Designing a minibinder against the N-terminal domain of an M17 leucyl aminopeptidase

The site posed a mixed chemical problem: an exposed strand offered backbone hydrogen bonds, aliphatic side chains around it offered surface to bury, and charged residues along the rim needed either partners or access to water. It belonged to a bacterial peptidase M17 leucyl aminopeptidase N-terminal domain-containing protein. All structures and binding outcomes here were computed, not measured.

Target sequence: MRIKITTESLDTLNREGLVLGFFSDERPPKGYCGFVDWRLNGMISRELAEGRISGQFMEQILIATPPRIGPSKIILWGMGPVIELTYEKLYQTGFNLSQIMDGIGCTDFAFSLPAAGRCHLPVSGMTESMIRGCFDFLSRDIEKWATSSTTILANDSYLEDVLSGLHNFKLTTRDVSIIEIEGRPEEKFL

Starting binder, 65 residues: HKNDKNAKYVVIAEYYDGSDELFFRKTFLRASWLGLEVIEDPEVAVVLVRKATPEDEEINERMLS

Folding the sequences together gives this model.
């Protein structure tokens, strides 16, 4: 498994699939989901305001967005209320999003850490929980494990916490995954 | 929570003009979002797929009758 971290904007992100979390108590959506909503002229906000989507845990919405957003497929993932976010919910999200991406044949996808930097959970623990969910799904099949690439969206304010979480994941799971920060040549651990 | 194996999905195709106003909307009811031909329509600006509501199913039934 190859794990990448990027600070690239969603406009230029060169990935086939993108998974973004959204919350039942954030109206309008915040973070990356808020940016996508803005790019879509409030389409997500209208569906929320009219009660057709809610942000309940495990709710899934597919958006195919060819213009001004790099990925052609975006899955919005309901996370419930921000204050109720847990490492277990992040683990289950990581496991299930990997299962869905496998089911649609998407082996190169990016995901956000829902509410990173604005919730009660440390970003390093959020990263570890979510990537372990992805790992536990993908490691069931050595061919899927060997060919899979996943990218974590980060910003500069918590980038080092994301990296710390991934290193702790590798130590605690004896995982041999390649960790790579995009845009930094040879940023590997010795 | 458990997956709803009989859930239906609404496929919404929206077009926007140069003023960022909604220009055109198509709505379909589907059992699955796999193989959606609307996603490949070059005239579609965006596609949203969500779980159908009772209202969506009622409207679809009236359109088929």
């Amino acid at each position: 498994m190859r794990i990448k971290i990027t600070t690239e904007s969603l406009d230029t992100l060169n990935r086939e699939g993108l998974v973004l979390g959204f919350f039942s108590d954030e109206r309008p959506p915040k973070g990356y989901c808020g940016f996508v909503d803005w790019r879509l002229n409030g389409m997500i906000s209208r569906e929320l305001a009219e009660g057709r989507i809610s942000g309940q845990f495990m709710e899934q919405i597919l958006i195919a967005t060819p213009p001004r957003i790099g990925p052609s497929k975006i899955i919005l993932w309901g996370m419930g209320p921000v204050i109720e976010l847990t490492y277990e919910k992040l683990y289950q999200t990581g496991f299930n999003l990997s299962q869905i991406m496998d089911g649609i044949g998407c082996t190169d996808f990016a995901f956000s850490l829902p509410a990173a930097g604005r919730c009660h959970l440390p970003v390093s623990g959020m990263t570890e929980s979510m990537i372990r969910g992805c790992f536990d799904f993908l490691s069931r099949d050595i061919e899927k494990w060997a060919t899979s690439s996943t990218t974590i969206l980060a910003n500069d304010s918590y980038l080092e916490d994301v990296l710390s979480g991934l290193h702790n994941f590798k130590l605690t799971t004896r995982d041999v995954s390649i960790i790579e920060i995009e845009g930094r040549p040879e940023e590997k651990f010795l | 929570h458990k997956n709803d194996k009989n859930a239906k999905y609404v496929v919404i195709a929206e077009y926007y003009d140069g003023s960022d106003e909604l220009f055109f909307r198509k709505t379909f009811l589907r059992a699955s979002w796999l193989g959606l031909e609307v996603i490949e329509d070059p005239e579609v600006a965006v596609v949203l797929v969500r779980k159908a509501t009772p209202e969506d199913e009622e409207i679809n039934e009236r359109m088929l009758s």

In the starting model, the binder's third strand paired with the target strand, with binder V47 and V49 making backbone hydrogen bonds to target A64 and L62, respectively. The binder's first helix lay against target L62, A64, I100 and I104. Each round made one or more replacements in the best design so far.

Round 1. L48D appeared detrimental to predicted binding. Binder L48, on the third strand, had rested against target M43, I61 and I63, and with aspartate there the complex could not be modelled reliably. A carboxylate probably paid too much to shed its water among those nonpolar side chains. The starting design was kept.

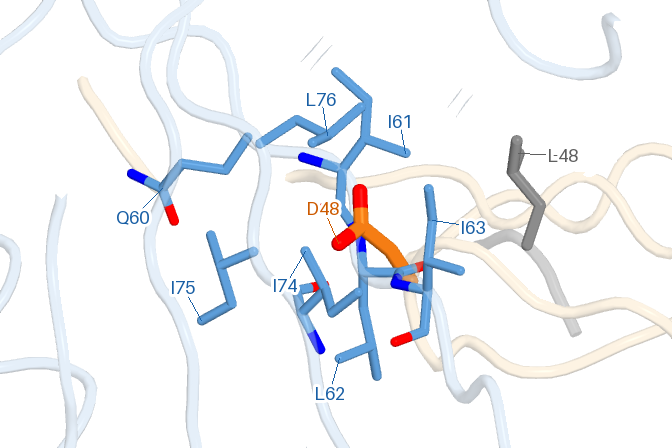
L48D laid onto the earlier design's pose near target I61, L62 and I63, with the old side chain gray, the new one orange and target residues blue. In every panel, a dashed line is a polar contact in that particular model; a bond that most other predictions lack is treated as absent in the text.

Round 2. V49F/T53Y seemed to diminish predicted affinity. Binder V49 had both hydrogen-bonded to and leaned on target L62, while binder T53, in a loop, had touched target R52. The variant had no dependable placement on the target and was dropped. Either aromatic ring may have been too bulky, but their effects could not be separated.

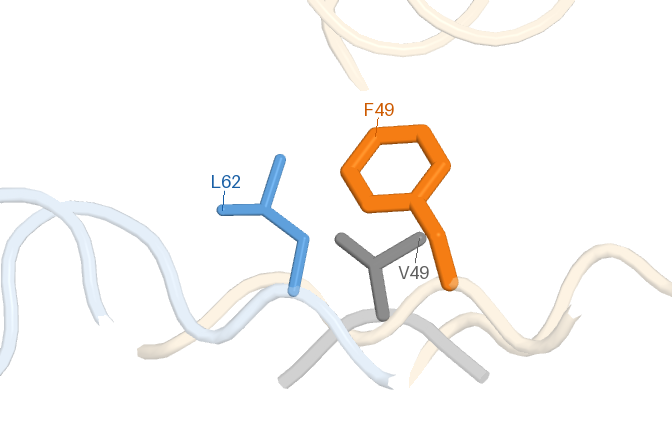
The V49F replacement beside target L62.

Round 3. Applied to the best design so far, R50K disfavored modelled binding. Binder R50, on the third strand, had formed a salt bridge with target E47 and lain against target I53 and the like-charged R52. Lysine kept the charge but gave no trustworthy pose, suggesting that this version of the binder relied on arginine's reach or broad guanidinium group. Arginine stayed.

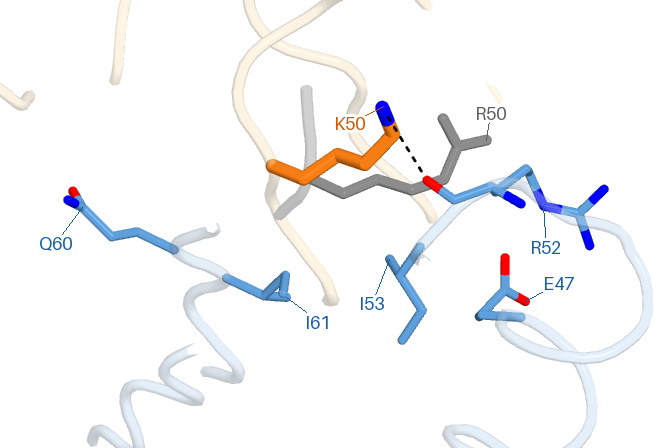
The R50K replacement near target E47, R52 and I53.

Round 4. The L34D/R50F variant was predicted to associate less readily than the best design so far. Binder L34, in the first helix, had contacted target I104, so aspartate put a charge at a nonpolar contact, while phenylalanine at binder position 50 could not form the salt bridge to target E47. Either change could explain why no reliable complex emerged, and neither was kept.

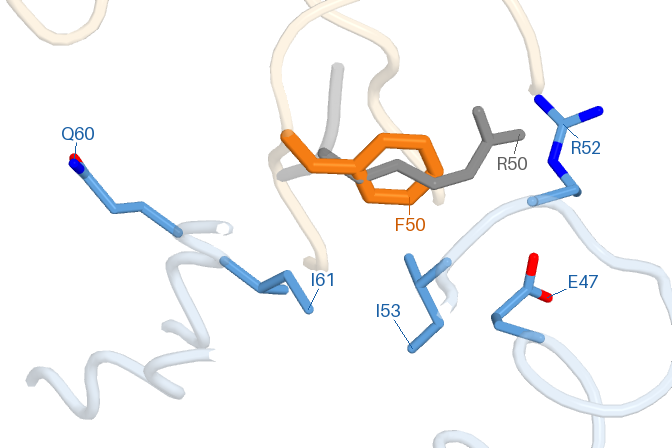
The R50F replacement with target E47, R52, I53, Q60 and I61.

Round 5. For E58A, the binding prediction was greatly improved relative to the best design so far. Binder position 58 lay in the second helix, where neither glutamate nor alanine touched the target consistently, so its contacts did not explain the gain. Alanine favors helices and may have steadied the binder's own fold. E58A was carried forward.

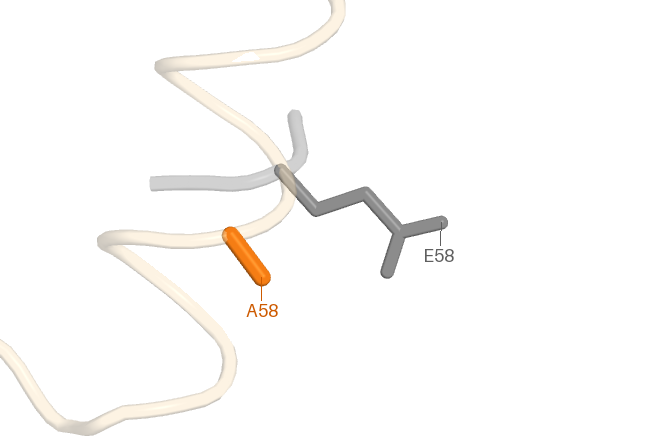
The E58A replacement, with no target residue close enough to draw.

Round 6. E43D appeared to harm predicted binding and was not kept. This binder loop residue had no lasting contact with the target before or after it was shortened by one methylene. Elsewhere, binder T53 gained a contact with target R52, which did not account for the decline.

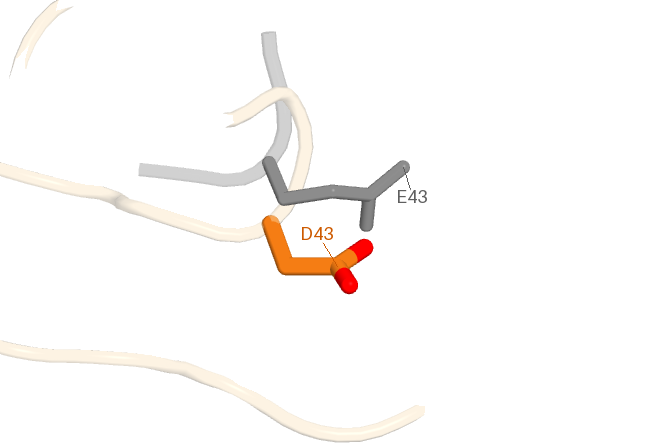
The E43D replacement, with no target residue in drawing range.

Round 7. E43D/M63Q seemed to lower computed affinity. Neither the binder's loop position 43 nor its second-helix position 63 engaged the target steadily, with old or new side chains, leaving the result unexplained. Since E43D had already fared worse alone, no separate cost could be assigned to M63Q. The E58A design remained the best so far.

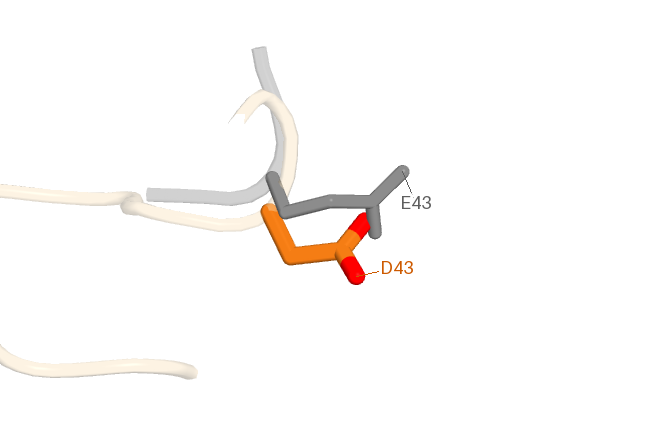
The E43D replacement in the E43D/M63Q variant, with no target residue near enough to show.

Round 8. Applied to the best design so far, I12M/E14K strongly favored predicted binding. In the E58A design, binder I12 and E14, on the first strand, had both rested on target M43, and E14 had formed a salt bridge with target R46. Afterwards binder M12 had no steady contact, K14 only grazed target M43, and the pose shifted. Binder F28, in the first helix, settled against target Q60, I61 and L62, while binder W33, V46 and L48 left target L62, L40 and M43, respectively. Reversing the charge may have freed the binder to seat F28, although this round alone could not divide the credit. Both replacements were carried forward with E58A.

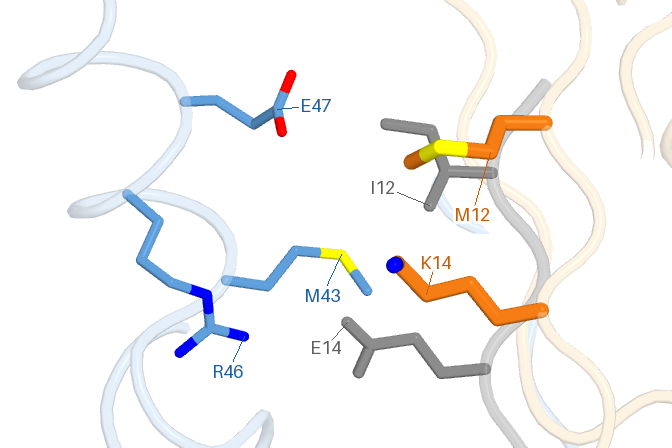
The I12M and E14K replacements near target M43, R46 and E47.

Round 9. The R50K variant, now made in the shifted design, was expected to associate about as readily as the best design so far. Lysine kept the contact with target I53 but lost both the salt bridge to target E47 and the close approach to target R52. Lost attraction and relieved repulsion may have cancelled. The contrast with round 3 suggested that the need for arginine depended on the rest of the interface. Binder R50 was retained.

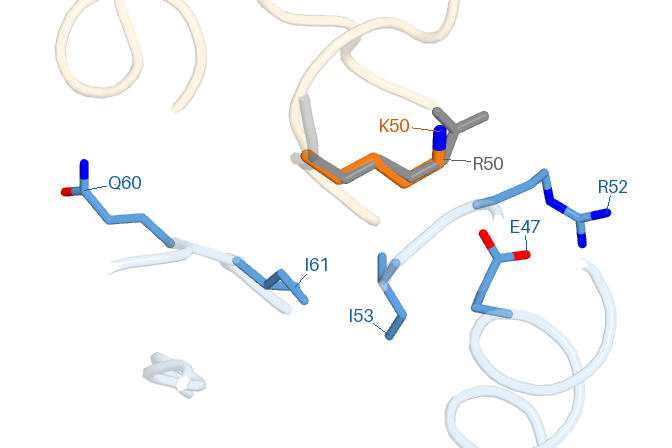
The R50K replacement among target E47, R52, I53, Q60 and I61.

Round 10. With Y16W/F28V, computed binding was weakened relative to the best design so far. Binder loop position 16 only brushed target P66 with either ring. Binder F28 had spanned target Q60, I61, L62, I75 and I100, of which valine reached only Q60. Losing that hydrophobic coverage was the likelier cause, and a new contact between binder L48 and target I63 did not make up the difference. The pair was discarded.

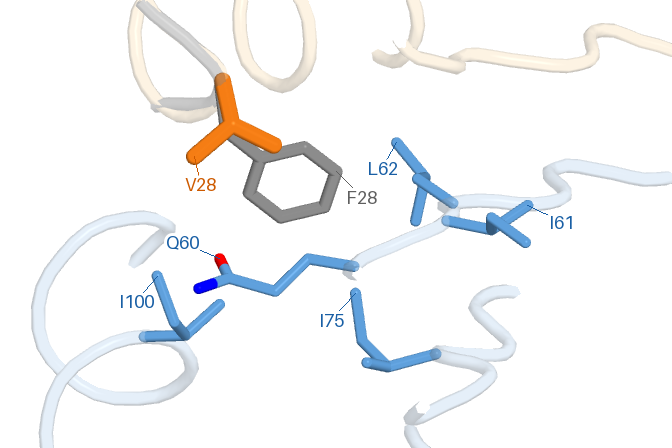
The F28V replacement with target Q60, I61, L62, I75 and I100.

Round 11. F28I/R50Q appeared detrimental to modelled binding. Isoleucine at binder position 28 merely skimmed target Q60 and I100, and glutamine at position 50 lay against target I61 in place of E47, R52 and I53. Binder L48 regained target M43, and binder D56 formed a salt bridge with target R52. These gains apparently fell short of what the ring, the arginine or both had supplied, and the variant was set aside.

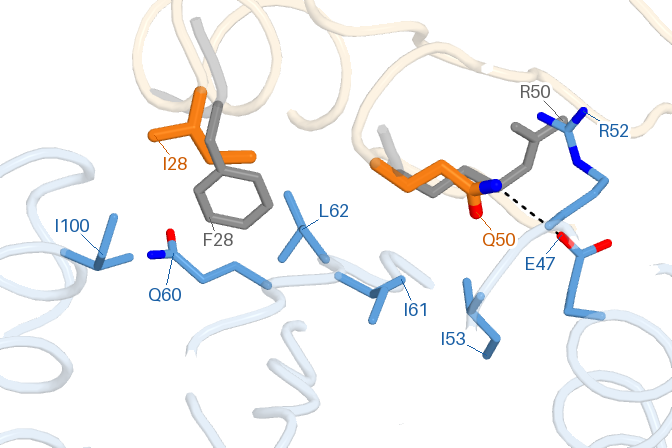
The F28I and R50Q replacements near target E47, R52, Q60, I61 and I100.

Round 12. V49I seemed to leave predicted affinity intact. Like valine, isoleucine on the binder's third strand kept the backbone hydrogen bond and the side-chain contact with target L62. Both residues are β-branched and suit a strand, and the extra carbon found no new partner. Valine stayed.

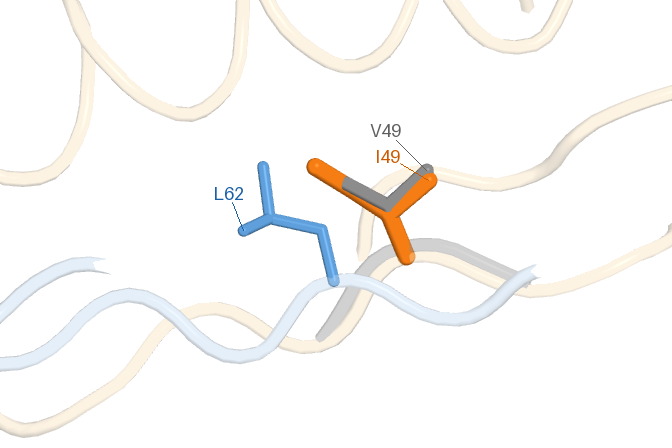
The V49I replacement beside target L62.

Round 13. Applied to the best design so far, V46I was neutral for predicted binding. Binder V46, on the third strand, had touched target M43, and isoleucine also reached target I63 and T65. The position evidently had room for a larger aliphatic group, but the wider contact brought no clear benefit, and the replacement was not adopted.

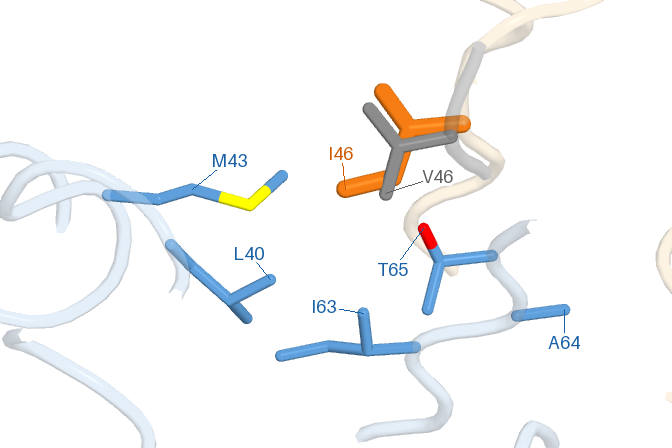
The V46I replacement near target M43, I63 and T65.

Round 14. For L36Y/A45E, the prediction was weaker binding than in the best design so far. Binder L36, in the first helix, had nestled against target L62, K73 and I104; tyrosine kept these and added A64. On the third strand, binder A45 had lightly touched target T65 and P66, and glutamate grazed only P66. The contacts gave no clear cause, though a bulky phenol or an unpaired charge might have been costly. Neither was kept.

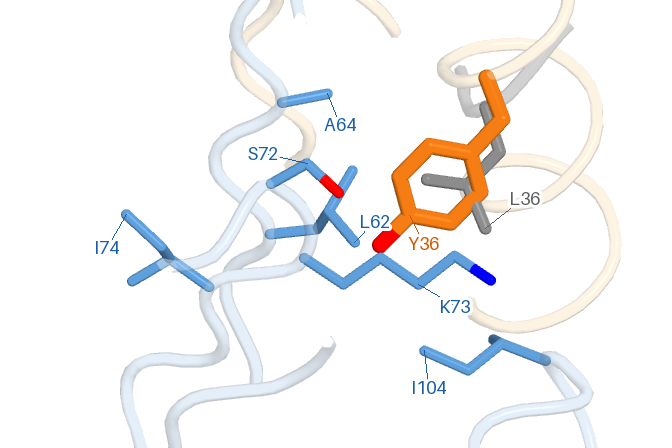
The L36Y replacement with target L62, A64, K73 and I104.

Round 15. The M12I/L29I variant was predicted to bind about as readily as the best design so far. Restoring isoleucine at binder position 12 brought back no steady target contact. In the first helix, binder I29 kept leucine's contact with target G103 and added I100. Unless the two replacements offset each other, methionine had contributed little in round 8. The design stayed unchanged.

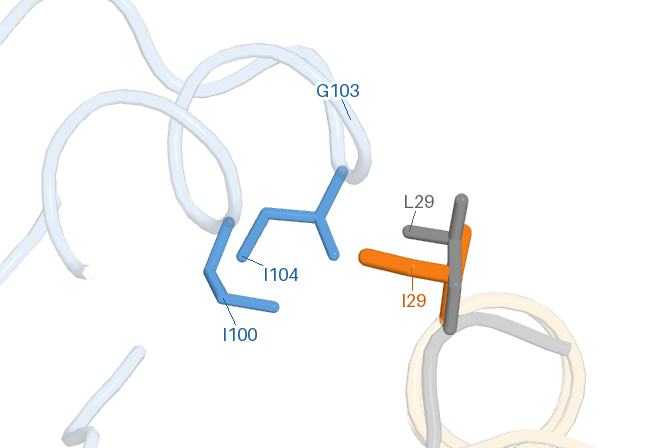
The L29I replacement near target I100, G103 and I104.

Round 16. K14E appeared severely detrimental to predicted binding. The restored glutamate pressed against target M43, which lysine had hardly reached, and the pose moved again. Binder W33 returned to target L62 and binder L48 to target M43 and I61, while binder F28 lost target Q60, I61 and L62. This single reversal tied the gain of round 8 mainly to position 14, probably through its effect on where F28 sat. Lysine was retained.

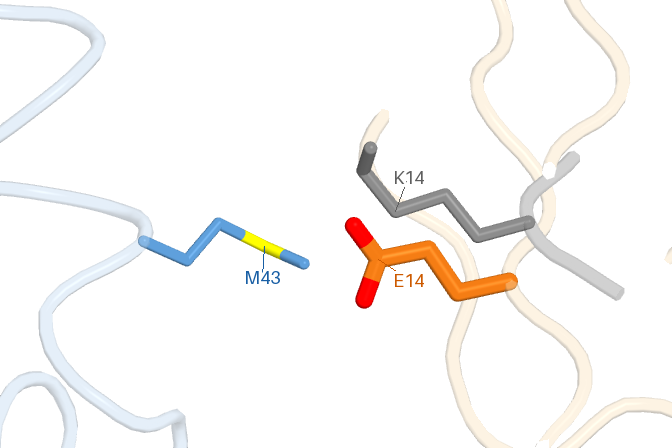
The K14E replacement beside target M43.

Round 17. L29I/W33Y seemed to leave computed affinity much as it was. Binder I29 again added target I100. Tyrosine at binder position 33, also in the first helix, preserved tryptophan's hydrogen bond to the backbone of target G103 and its contact with target I104, and leaned on G103 as well. Either aromatic hydrogen-bond donor apparently served here. The pair was not carried forward.

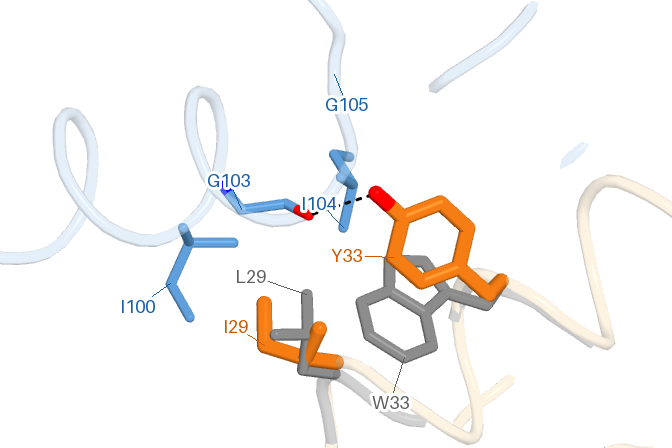
The L29I and W33Y replacements with target I100, G103, I104 and G105.

Round 18. With K14A/F28Y, modelled binding was greatly weakened relative to the best design so far. Binder K14 had only brushed target M43, whereas binder F28 had covered the largely nonpolar patch of target Q60, I61, L62, I75 and I100. The variant could not be placed reliably and was dropped. Tyrosine may have forced a hydroxyl into that patch, or removing lysine may have unsettled the pose; neither replacement was tried alone.

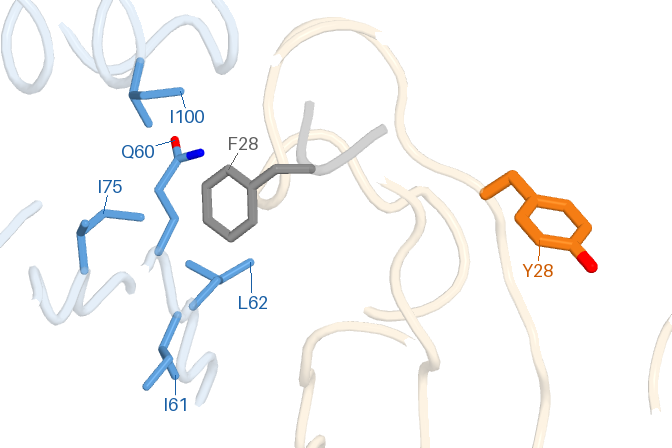
F28Y laid onto the earlier design's pose near target Q60, I61, L62, I75 and I100.

The best design overall was the one from round 8, I12M/E14K/E58A. It had a confidently modelled interface and was predicted to bind far better than the starting design.

Final binder: HKNDKNAKYVVMAKYYDGSDELFFRKTFLRASWLGLEVIEDPEVAVVLVRKATPEDEAINERMLS

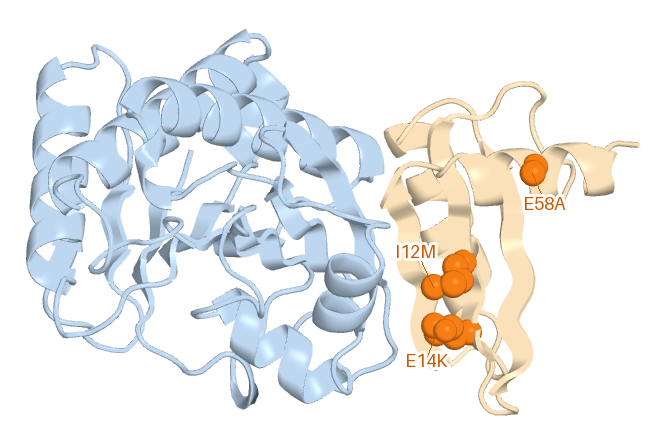
The whole final complex, with the target pale blue, the binder pale orange and the I12M, E14K and E58A side chains as orange spheres.

Against this target, the predictions favored a binder that paired with the exposed strand and covered the neighboring hydrophobic surface with a helix. Binder positions 47 and 49 supplied backbone hydrogen bonds to target A64 and L62, with valine or isoleucine serving about equally at positions 46 and 49. On the helix, phenylalanine was preferred at position 28, over target Q60, I61, L62, I75 and I100, although every alternative there came with a second replacement. Aliphatic residues at binder positions 29, 36 and 39 extended the cover, and position 33 suited an aromatic side chain able to donate a hydrogen bond to target G103.

At the rim, the predictions favored lysine over glutamate at binder position 14, even at the cost of a salt bridge. Arginine at binder position 50 paired with target E47, and lysine was tolerated there only in the shifted pose. Away from the interface, the binder did better with alanine than glutamate at position 58, and with glutamate than aspartate at position 43. The clearest things to avoid at the interface were acidic residues at binder positions 14 and 48. Paired replacements also cast suspicion on smaller or hydroxylated side chains at position 28, uncharged ones at 50, acids at 34 and 45, and aromatic bulk at 36, 49 and 53.